Q: What surface does this minibinder cover on its target, a DUF1579 family protein from a Planctomycetota bacterium?

The target is: MAENTPGPPPPSEHHQRLHDKVGVWDVDCRYFMDPGGDPIAAAGTDEVEALGAFWTTARFRCQVMGNTISGLATTGYDPVRGKYIGTWQDSATPYFYYFEGDMDEDGALVMVGENVDPMSGQLATYRSVERCDGDTRSLELFIEVAPGREVQILEYRYKRAAR

The 67-residue starting binder is: MSEESKKEFLEEMDELRKKAQKYGSEKARKKLQDLYDYVKENPDSINNFYEQLKFVRKAHKIIRDNK

This is the structural model for those sequences.
């Protein structure tokens, strides 16, 4: 009883896995304006750092239609809730984005959040699918537009930057 | 918003307008021309990124809905 480990638990394999994406990435960005239409393409960078053993932080930048869009992300794992957790903020909106989810059977991180859609100003359900495989990563983001119906709003394709 | 950003946005809108002139219906062509003219004559309507995206999305919708 008295010998229970005080304080937070040590890092788990869930925390260790988050550090697979640590590094600097060149990003091919695609933004979808409508289903089946041609995306707007842009180029960006993503700088991912470990924040201790439990988190990553990422500094994202891209140039799209002459705008510089900057973003900050955090990713962690909450062992009490048994969920991966993440946040996002960007320079184009005043909104705080929160996601939580799980790894799927194929090893993709699938996260969901109720977040403000900046195009409408209303809450919408977002779903992200992220993969990381050594020198490449991908992220797909979907928004629910009706019950049971989603549209993809962006896709990022990452390649580890040369040193 | 910079003049460079507004210029690049107008170029994106102009490419959509040209697409409708080449491949679109008369209705799509007219609606896109009206939209393009509005944006060109009202540069303050595109003072931030999401206002720009709203116009791009509207242009794509015009093309899709008025084939």
């Amino acid at each position: 009883m008295a010998e229970n480990t005080p304080g937070p638990p040590p890092p788990s394999e869930h925390h260790q896995r988050l550090h697979d994406k640590v590094g600097v990435w060149d990003v091919d960005c695609r933004y979808f304006m409508d289903p089946g239409g041609d995306p707007i393409a842009a180029a960006g960078t993503d700088e991912v750092e470990a924040l201790g053993a439990f988190w990553t932080t990422a500094r994202f930048r891209c140039q799209v239609m002459g705008n510089t869009i900057s973003g900050l992300a955090t990713t962690g794992y909450d062992p009490v809730r048994g969920k991966y957790i993440g946040t996002w903020q960007d320079s184009a909106t005043p909104y705080f984005y929160y996601f939580e989810g799980d790894m799927d059977e194929d090893g993709a991180l699938v996260m969901v959040g109720e977040n403000v859609d900046p195009m409408s100003g209303q809450l919408a359900t977002y779903r992200s699918v992220e993969r990381c495989d050594g020198d490449t990563r991908s992220l797909e983001l979907f928004i629910e537009v009706a019950p049971g119906r989603e549209v993809q709003i962006l896709e990022y394709r990452y390649k580890r930057a040369a040193r | 918003m910079s003049e460079e950003s507004k210029k690049e946005f107008l170029e994106e809108m102009d490419e959509l307008r040209k697409k409708a002139q080449k491949y679109g219906s008369e209705k799509a062509r007219k609606k896109l021309q009206d939209l393009y003219d509005y944006v060109k004559e009202n540069p303050d309507s595109i003072n931030n990124f999401y206002e720009q995206l709203k116009f791009v999305r509207k242009a794509h919708k015009i093309i899709r809905d008025n084939k």

A: It covers a largely hydrophobic patch of strands and loops, including the target's Met33, Ile40, Val64, Met65 and Met119, with acidic Asp34 and Asp38 alongside. The binder meets it with helix 1 and helix 3. All structures and outcomes here are computed, and none has been measured. Each step is compared with the reference, the best design so far.

Q: What does F49L/L53E do?

A: In helix 3, Phe49 rests on the target's Val64, Met65, Asn67, Ile69 and Ala92, and Leu53 on its Met33, Met65 and Met119. The modelled interaction gets weaker. No reliable bound structure emerges, but a charge among methionines is plausibly costly.

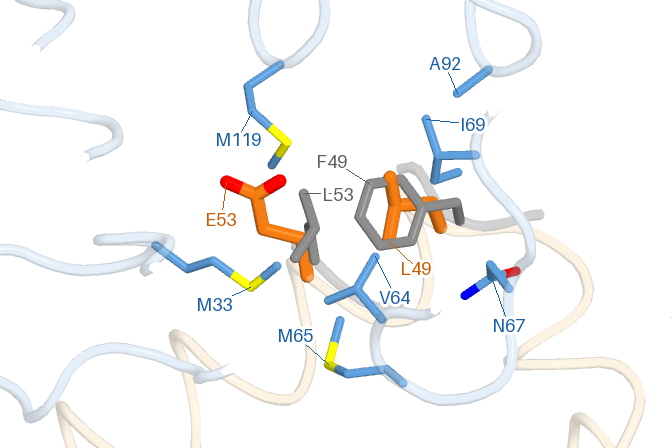
F49L/L53E near target Met33, Val64, Met65 and Met119, with old side chains gray, new ones orange and target residues blue. Here and below, any dashes link polar atoms that lie close in one sampled model; only those that persist from model to model count as bonds in the text.

Q: And K19F/R57E/H60N?

A: Lys19 in helix 1 forms a salt bridge with target Asp38. In helix 3, Arg57 hydrogen-bonds to the backbone of target Met33, a residue His60 also touches. Computed binding goes down. The new contacts are uncertain, though losing positive charge beside an acidic loop may contribute.

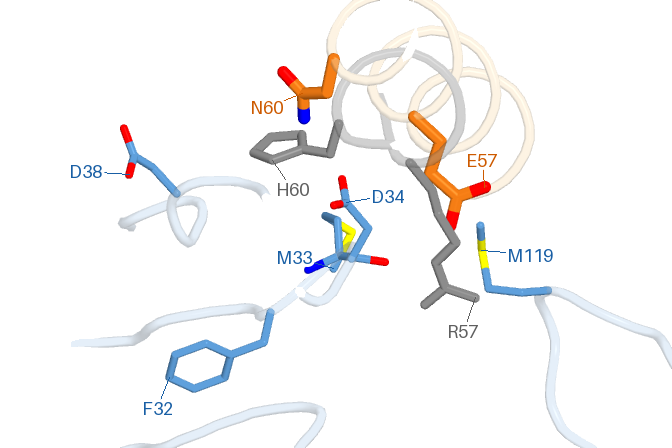
R57E/H60N near target Met33, Asp34 and Asp38.

Q: How does F9V/E12D/R57Y fare?

A: In helix 1, Phe9 lies against target Met65 and Glu12 grazes target Ile40 and Met65, while Arg57 holds the target's Met33 backbone. This variant is expected to be a much weaker binder. Its placement is too uncertain to interpret, and no single edit can be blamed.

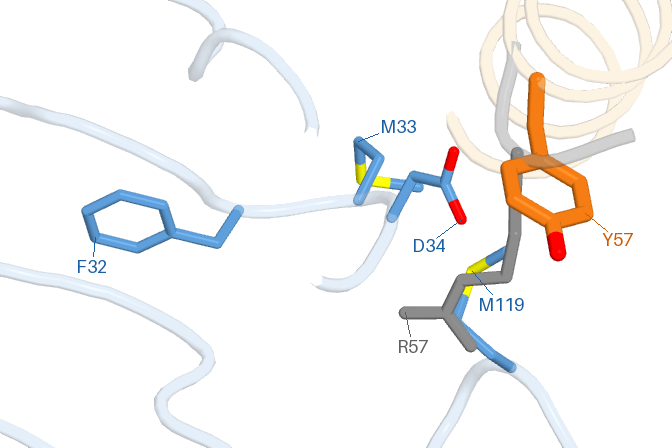
R57Y beside target Met33, Asp34 and Met119.

Q: What about F49L alone?

A: Phe49 spans target Val64, Met65, Asn67, Ile69 and Ala92. Computed binding goes up sharply, and this design becomes the reference. Leu49 keeps only target Val64, Asn67 and Ile69, so the gain may reflect an easier fit for the smaller side chain. It also points to L53E as the liability in the first step.

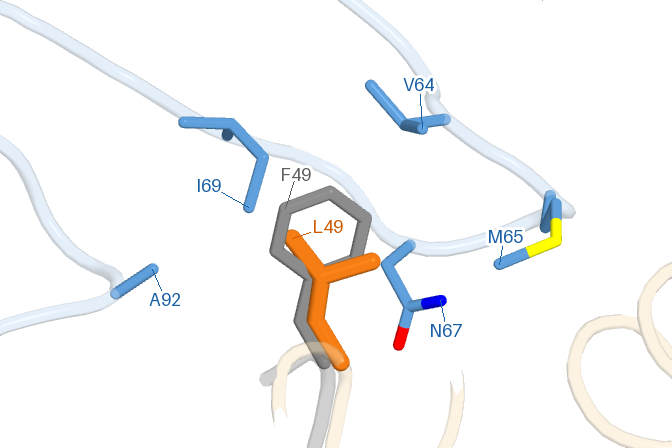
F49L against target Val64, Asn67 and Ile69.

Q: What happens with L53F?

A: Leu53 sits among target Met33, Met65 and Met119. The edit is predicted to be harmless but brings no clear gain, so it is not kept. Phe53 additionally reaches target Tyr31, Ile40 and Val64. The pocket apparently has room for a ring, yet touching more residues need not improve a design.

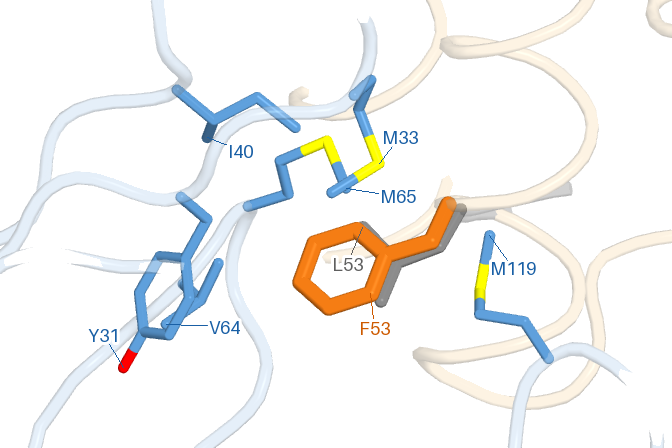
L53F among target Tyr31, Met33, Ile40, Val64, Met65 and Met119.

Q: And R57L?

A: In the reference, Arg57 bonds to the target's Met33 backbone and leans on its Met33 and Met119. The modelled interaction gets much weaker. Leu57 touches target Met33 and Asp34, but its side chain cannot donate a hydrogen bond, which probably matters. Binder Lys54, Val56 and Arg64 lose contacts too.

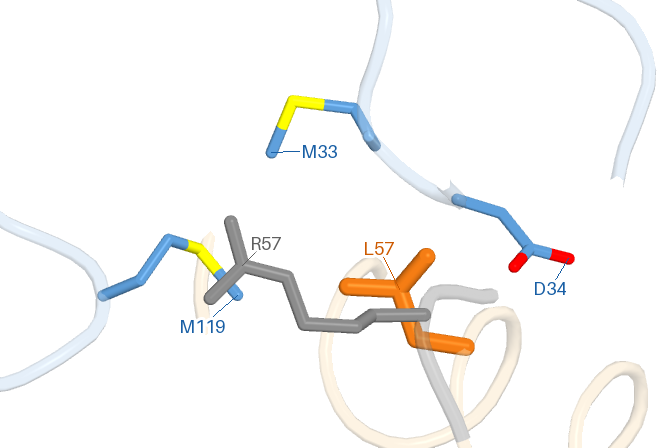
R57L beside target Met33, Asp34 and Met119.

Q: What comes of S5T/L53F/R57M?

A: Ser5 in helix 1 touches target Gly66 and hydrogen-bonds to its Asn67 and Met65 backbone. Leu53 occupies the methionine pocket, and Arg57 holds target Met33. The combination is predicted to be very harmful. Phe53 still fills the pocket, but Thr5 and Met57 lack the old hydrogen bonds, and binder Glu8 and Glu12 slip off target Met65. Since L53F alone is tolerated, suspicion falls on the other two edits.

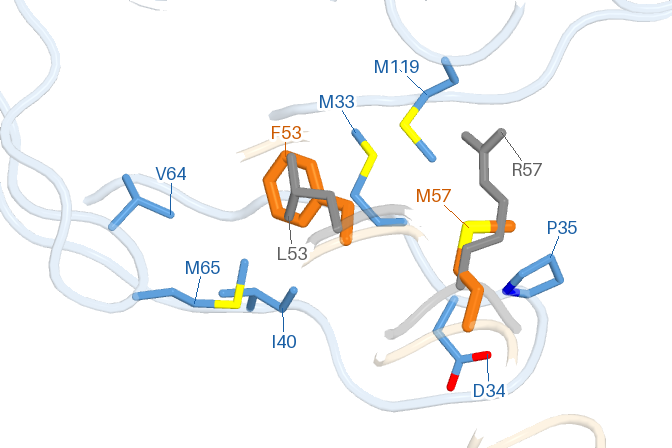
L53F/R57M near target Met33, Ile40, Met65 and Met119.

Q: What does K54R/K61R do?

A: Both sit in helix 3, where Lys54 touches target Met119 and Lys61 has no lasting partner. The result is expected to be a stronger binder and becomes the reference. Arg54 adds a hydrogen bond to the target's Pro118 backbone, Arg61 forms a salt bridge with its Asp34, and His60 gains contact with its Met33. Arginine's longer reach may explain this, though neither edit is isolated.

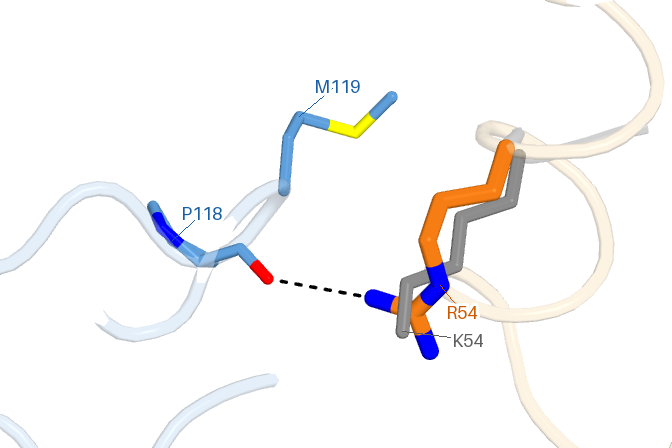
K54R beside target Pro118 and Met119.

Q: How about R57K?

A: Arg57 still bonds to the target's Met33 backbone and lies along its Met33 and Met119. Computed binding goes down. Lys57 keeps the charge and the packing, but the hydrogen bond disappears, as does Arg61's salt bridge to target Asp34. The position seems to need arginine's particular hydrogen-bonding geometry.

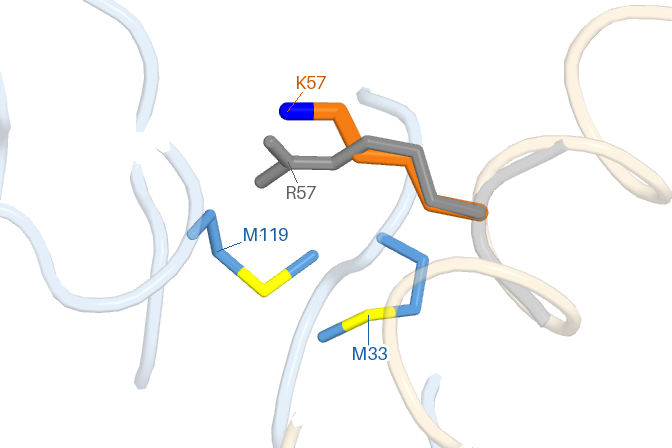
R57K beside target Met33 and Met119.

Q: And H60Q?

A: His60 rests on target Met33, Gly37 and Asp38. The modelled interaction is about the same, and the reference stays. Gln60 touches target Gly37 and bonds to the target's Asp38 backbone, perhaps making up for lost packing.

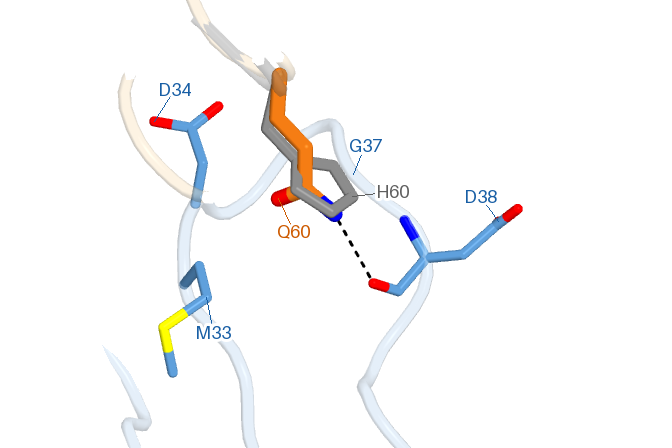
H60Q near target Met33, Gly37 and Asp38.

Q: What follows from F9I/L53Y?

A: Phe9 and Leu53 both touch target Met65, with Leu53 also meeting target Met33 and Met119. Computed binding drops steeply. Ile9 retains its contact and Tyr53 adds target Ile40 and Val64, while Glu12 leaves target Met65. These contacts hardly explain the drop. Burying tyrosine's hydroxyl or losing the Phe9 ring could be responsible.

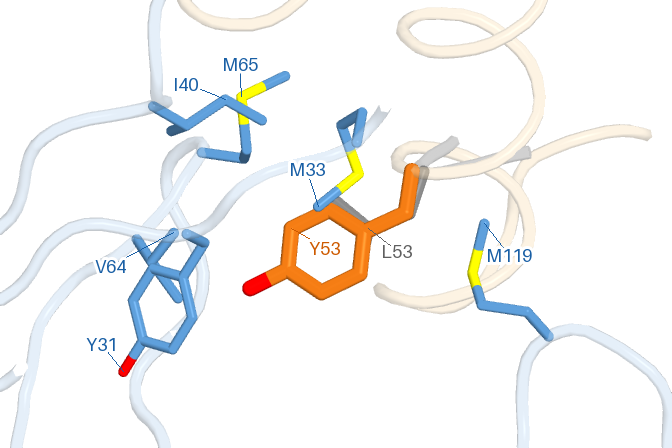
L53Y among target Met33, Ile40, Val64, Met65 and Met119.

Q: What about E12I/Q52L/H60S?

A: Glu12 touches target Met65, Gln52 in helix 3 hydrogen-bonds to target Asn67, and His60 lies on the acidic loop. This design is expected to be a far weaker binder. Ile12 and Leu52 both touch target Met65, but the Gln52 bond is gone and Ser60 only brushes target Asp34. Losing that bond and the loop contact may both count.

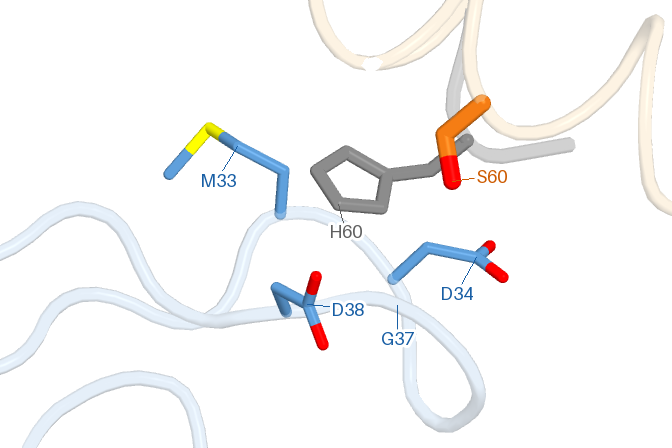
H60S near target Met33, Asp34, Gly37 and Asp38.

Q: How does R54V fare?

A: Arg54 bonds to the target's Pro118 backbone and touches its Met119. Computed binding holds about level, and the reference keeps arginine. Val54 still touches target Met119, but the backbone bond and Arg61's salt bridge vanish. Either those links are dispensable, or the hydrogen bonds Ser5 regains to target Met65 and Asn67 compensate.

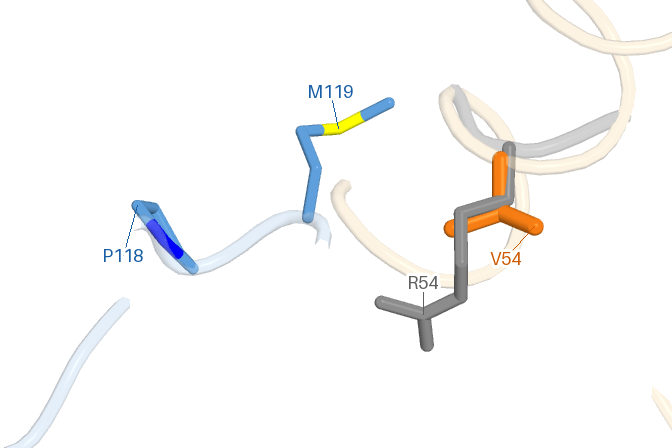
R54V beside target Pro118 and Met119.

Q: And E12V?

A: Glu12 lies against target Met65. The swap is predicted to be harmless, leaving the reference unchanged. Val12 makes the same contact, which suggests that the charge matters little here.

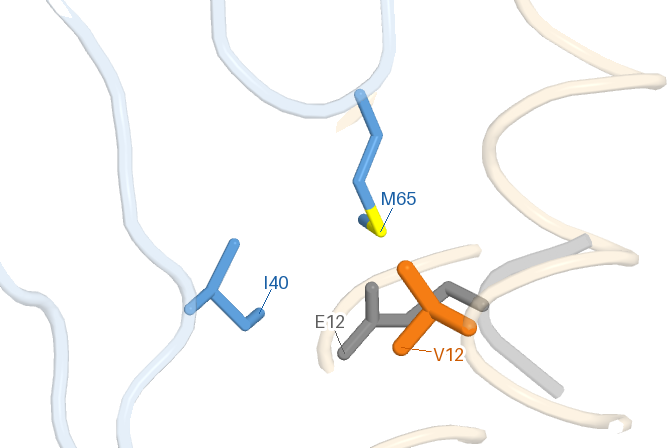
E12V near target Ile40 and Met65.

Q: What does H60N do?

A: His60 covers target Met33, Gly37 and Asp38. The modelled interaction gets weaker. Asn60 only skims that loop. As the longer glutamine is tolerated, asparagine probably lacks the reach.

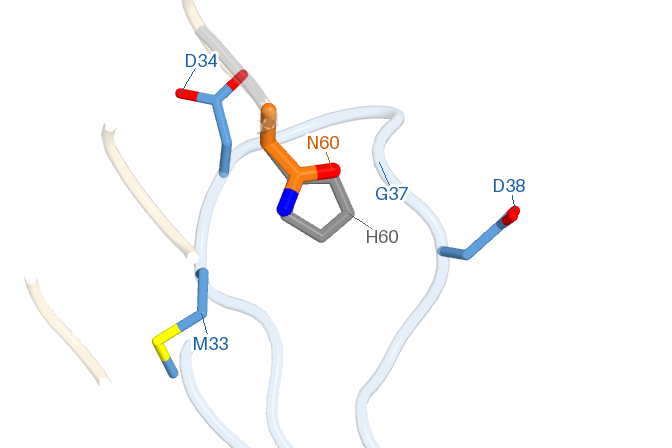
H60N near target Met33, Asp34, Gly37 and Asp38.

Q: What happens with E4Q/L53F/A59G?

A: Glu4 in helix 1 and Ala59 in helix 3 make no consistent target contact, while Leu53 sits in the methionine pocket. Together the edits are predicted to be helpful, and all three enter the reference. Phe53 again adds target Tyr31, Ile40 and Val64, whereas Gln4 and Gly59 remain without partners. Ser5 regains its hydrogen bonds, Glu12 reaches target Ile40, and His60 leaves target Met33. Because L53F alone makes little difference in an earlier reference, the gain may depend on the combination.

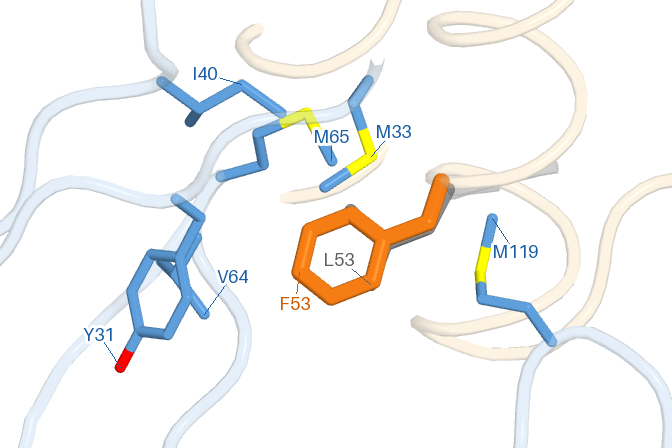
L53F among target Tyr31, Met33, Ile40, Val64, Met65 and Met119.

Q: How about S5A/E15K?

A: Ser5 bonds to the target's Met65 backbone and Asn67 and touches its Gly66. Glu15, also in helix 1, has no regular target partner. Computed binding hardly moves, so neither edit is kept. Ala5 retains only target Gly66, suggesting that serine's hydrogen bonds contribute little.

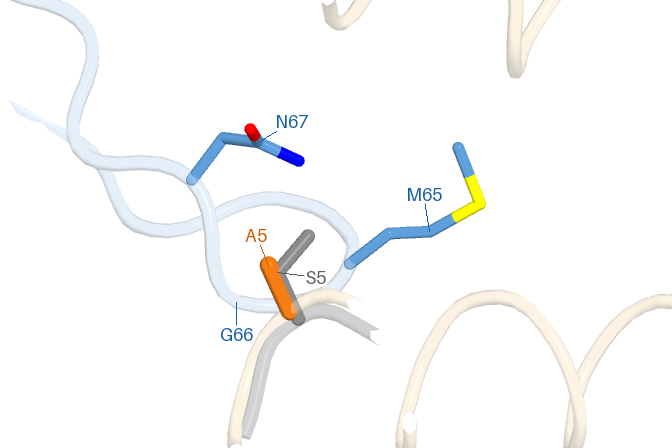
S5A beside target Met65, Gly66 and Asn67.

Q: And S5A/S45N/H60Q?

A: Ser5 has those same contacts, and Ser45, in a binder loop, has no steady ones. His60 now touches target Asp34, Gly37 and Asp38, bonding to the backbone of the last. The modelled interaction is essentially unchanged, and the reference stands. Ala5 keeps target Gly66, while Gln60 touches target Gly37 and bonds to the target's Asp34 and Asp38 backbones, again apparently standing in for histidine.

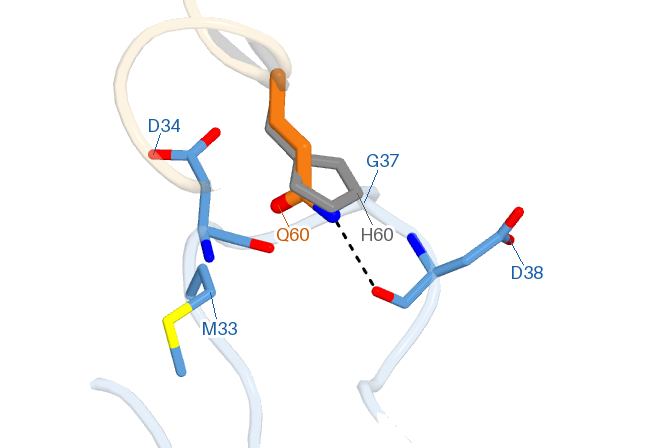
H60Q near target Asp34, Gly37 and Asp38.

Q: Which design is best overall?

A: The one carrying E4Q/F49L/L53F/K54R/A59G/K61R. It is expected to be a much stronger binder than the start, and its interface is predicted with confidence.

Its sequence is: MSEQSKKEFLEEMDELRKKAQKYGSEKARKKLQDLYDYVKENPDSINNLYEQFRFVRKGHRIIRDNK

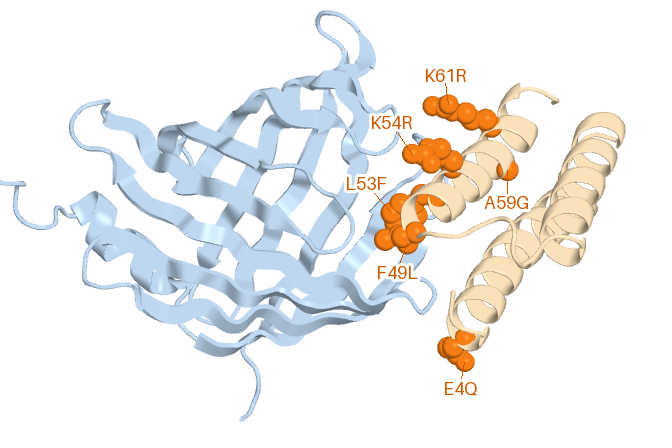
The final complex, with the target pale blue, the binder pale orange and side chains that differ from the start as orange spheres.

Q: What does this target want from a binder?

A: The predictions favor a hydrophobic center on helix 3 with polar contacts around it. Leucine at binder position 49, over target Val64, Asn67 and Ile69, gives the clearest gain. Position 53 suits leucine or phenylalanine among the target's methionines. Binder Phe9, Tyr50 and Val56 add packing, though none is varied alone.

Along the acidic loop, the predictions favor arginine at binder position 57 for the target's Met33 backbone, and histidine or glutamine at 60. Binder Lys19, Arg61 and Arg64 pair with the target's aspartates, and Gln52 bonds to its Asn67, although their separate worth is unresolved. The binder tolerates alanine at 5 and valine at 12 or 54.

The edits to avoid are replacing Arg57, even with lysine, shortening the side chain at 60, and putting glutamate at 53. Tyrosine at 53, smaller residues at 9 and leucine at 52 also deserve caution, though the evidence against them comes only from combined edits.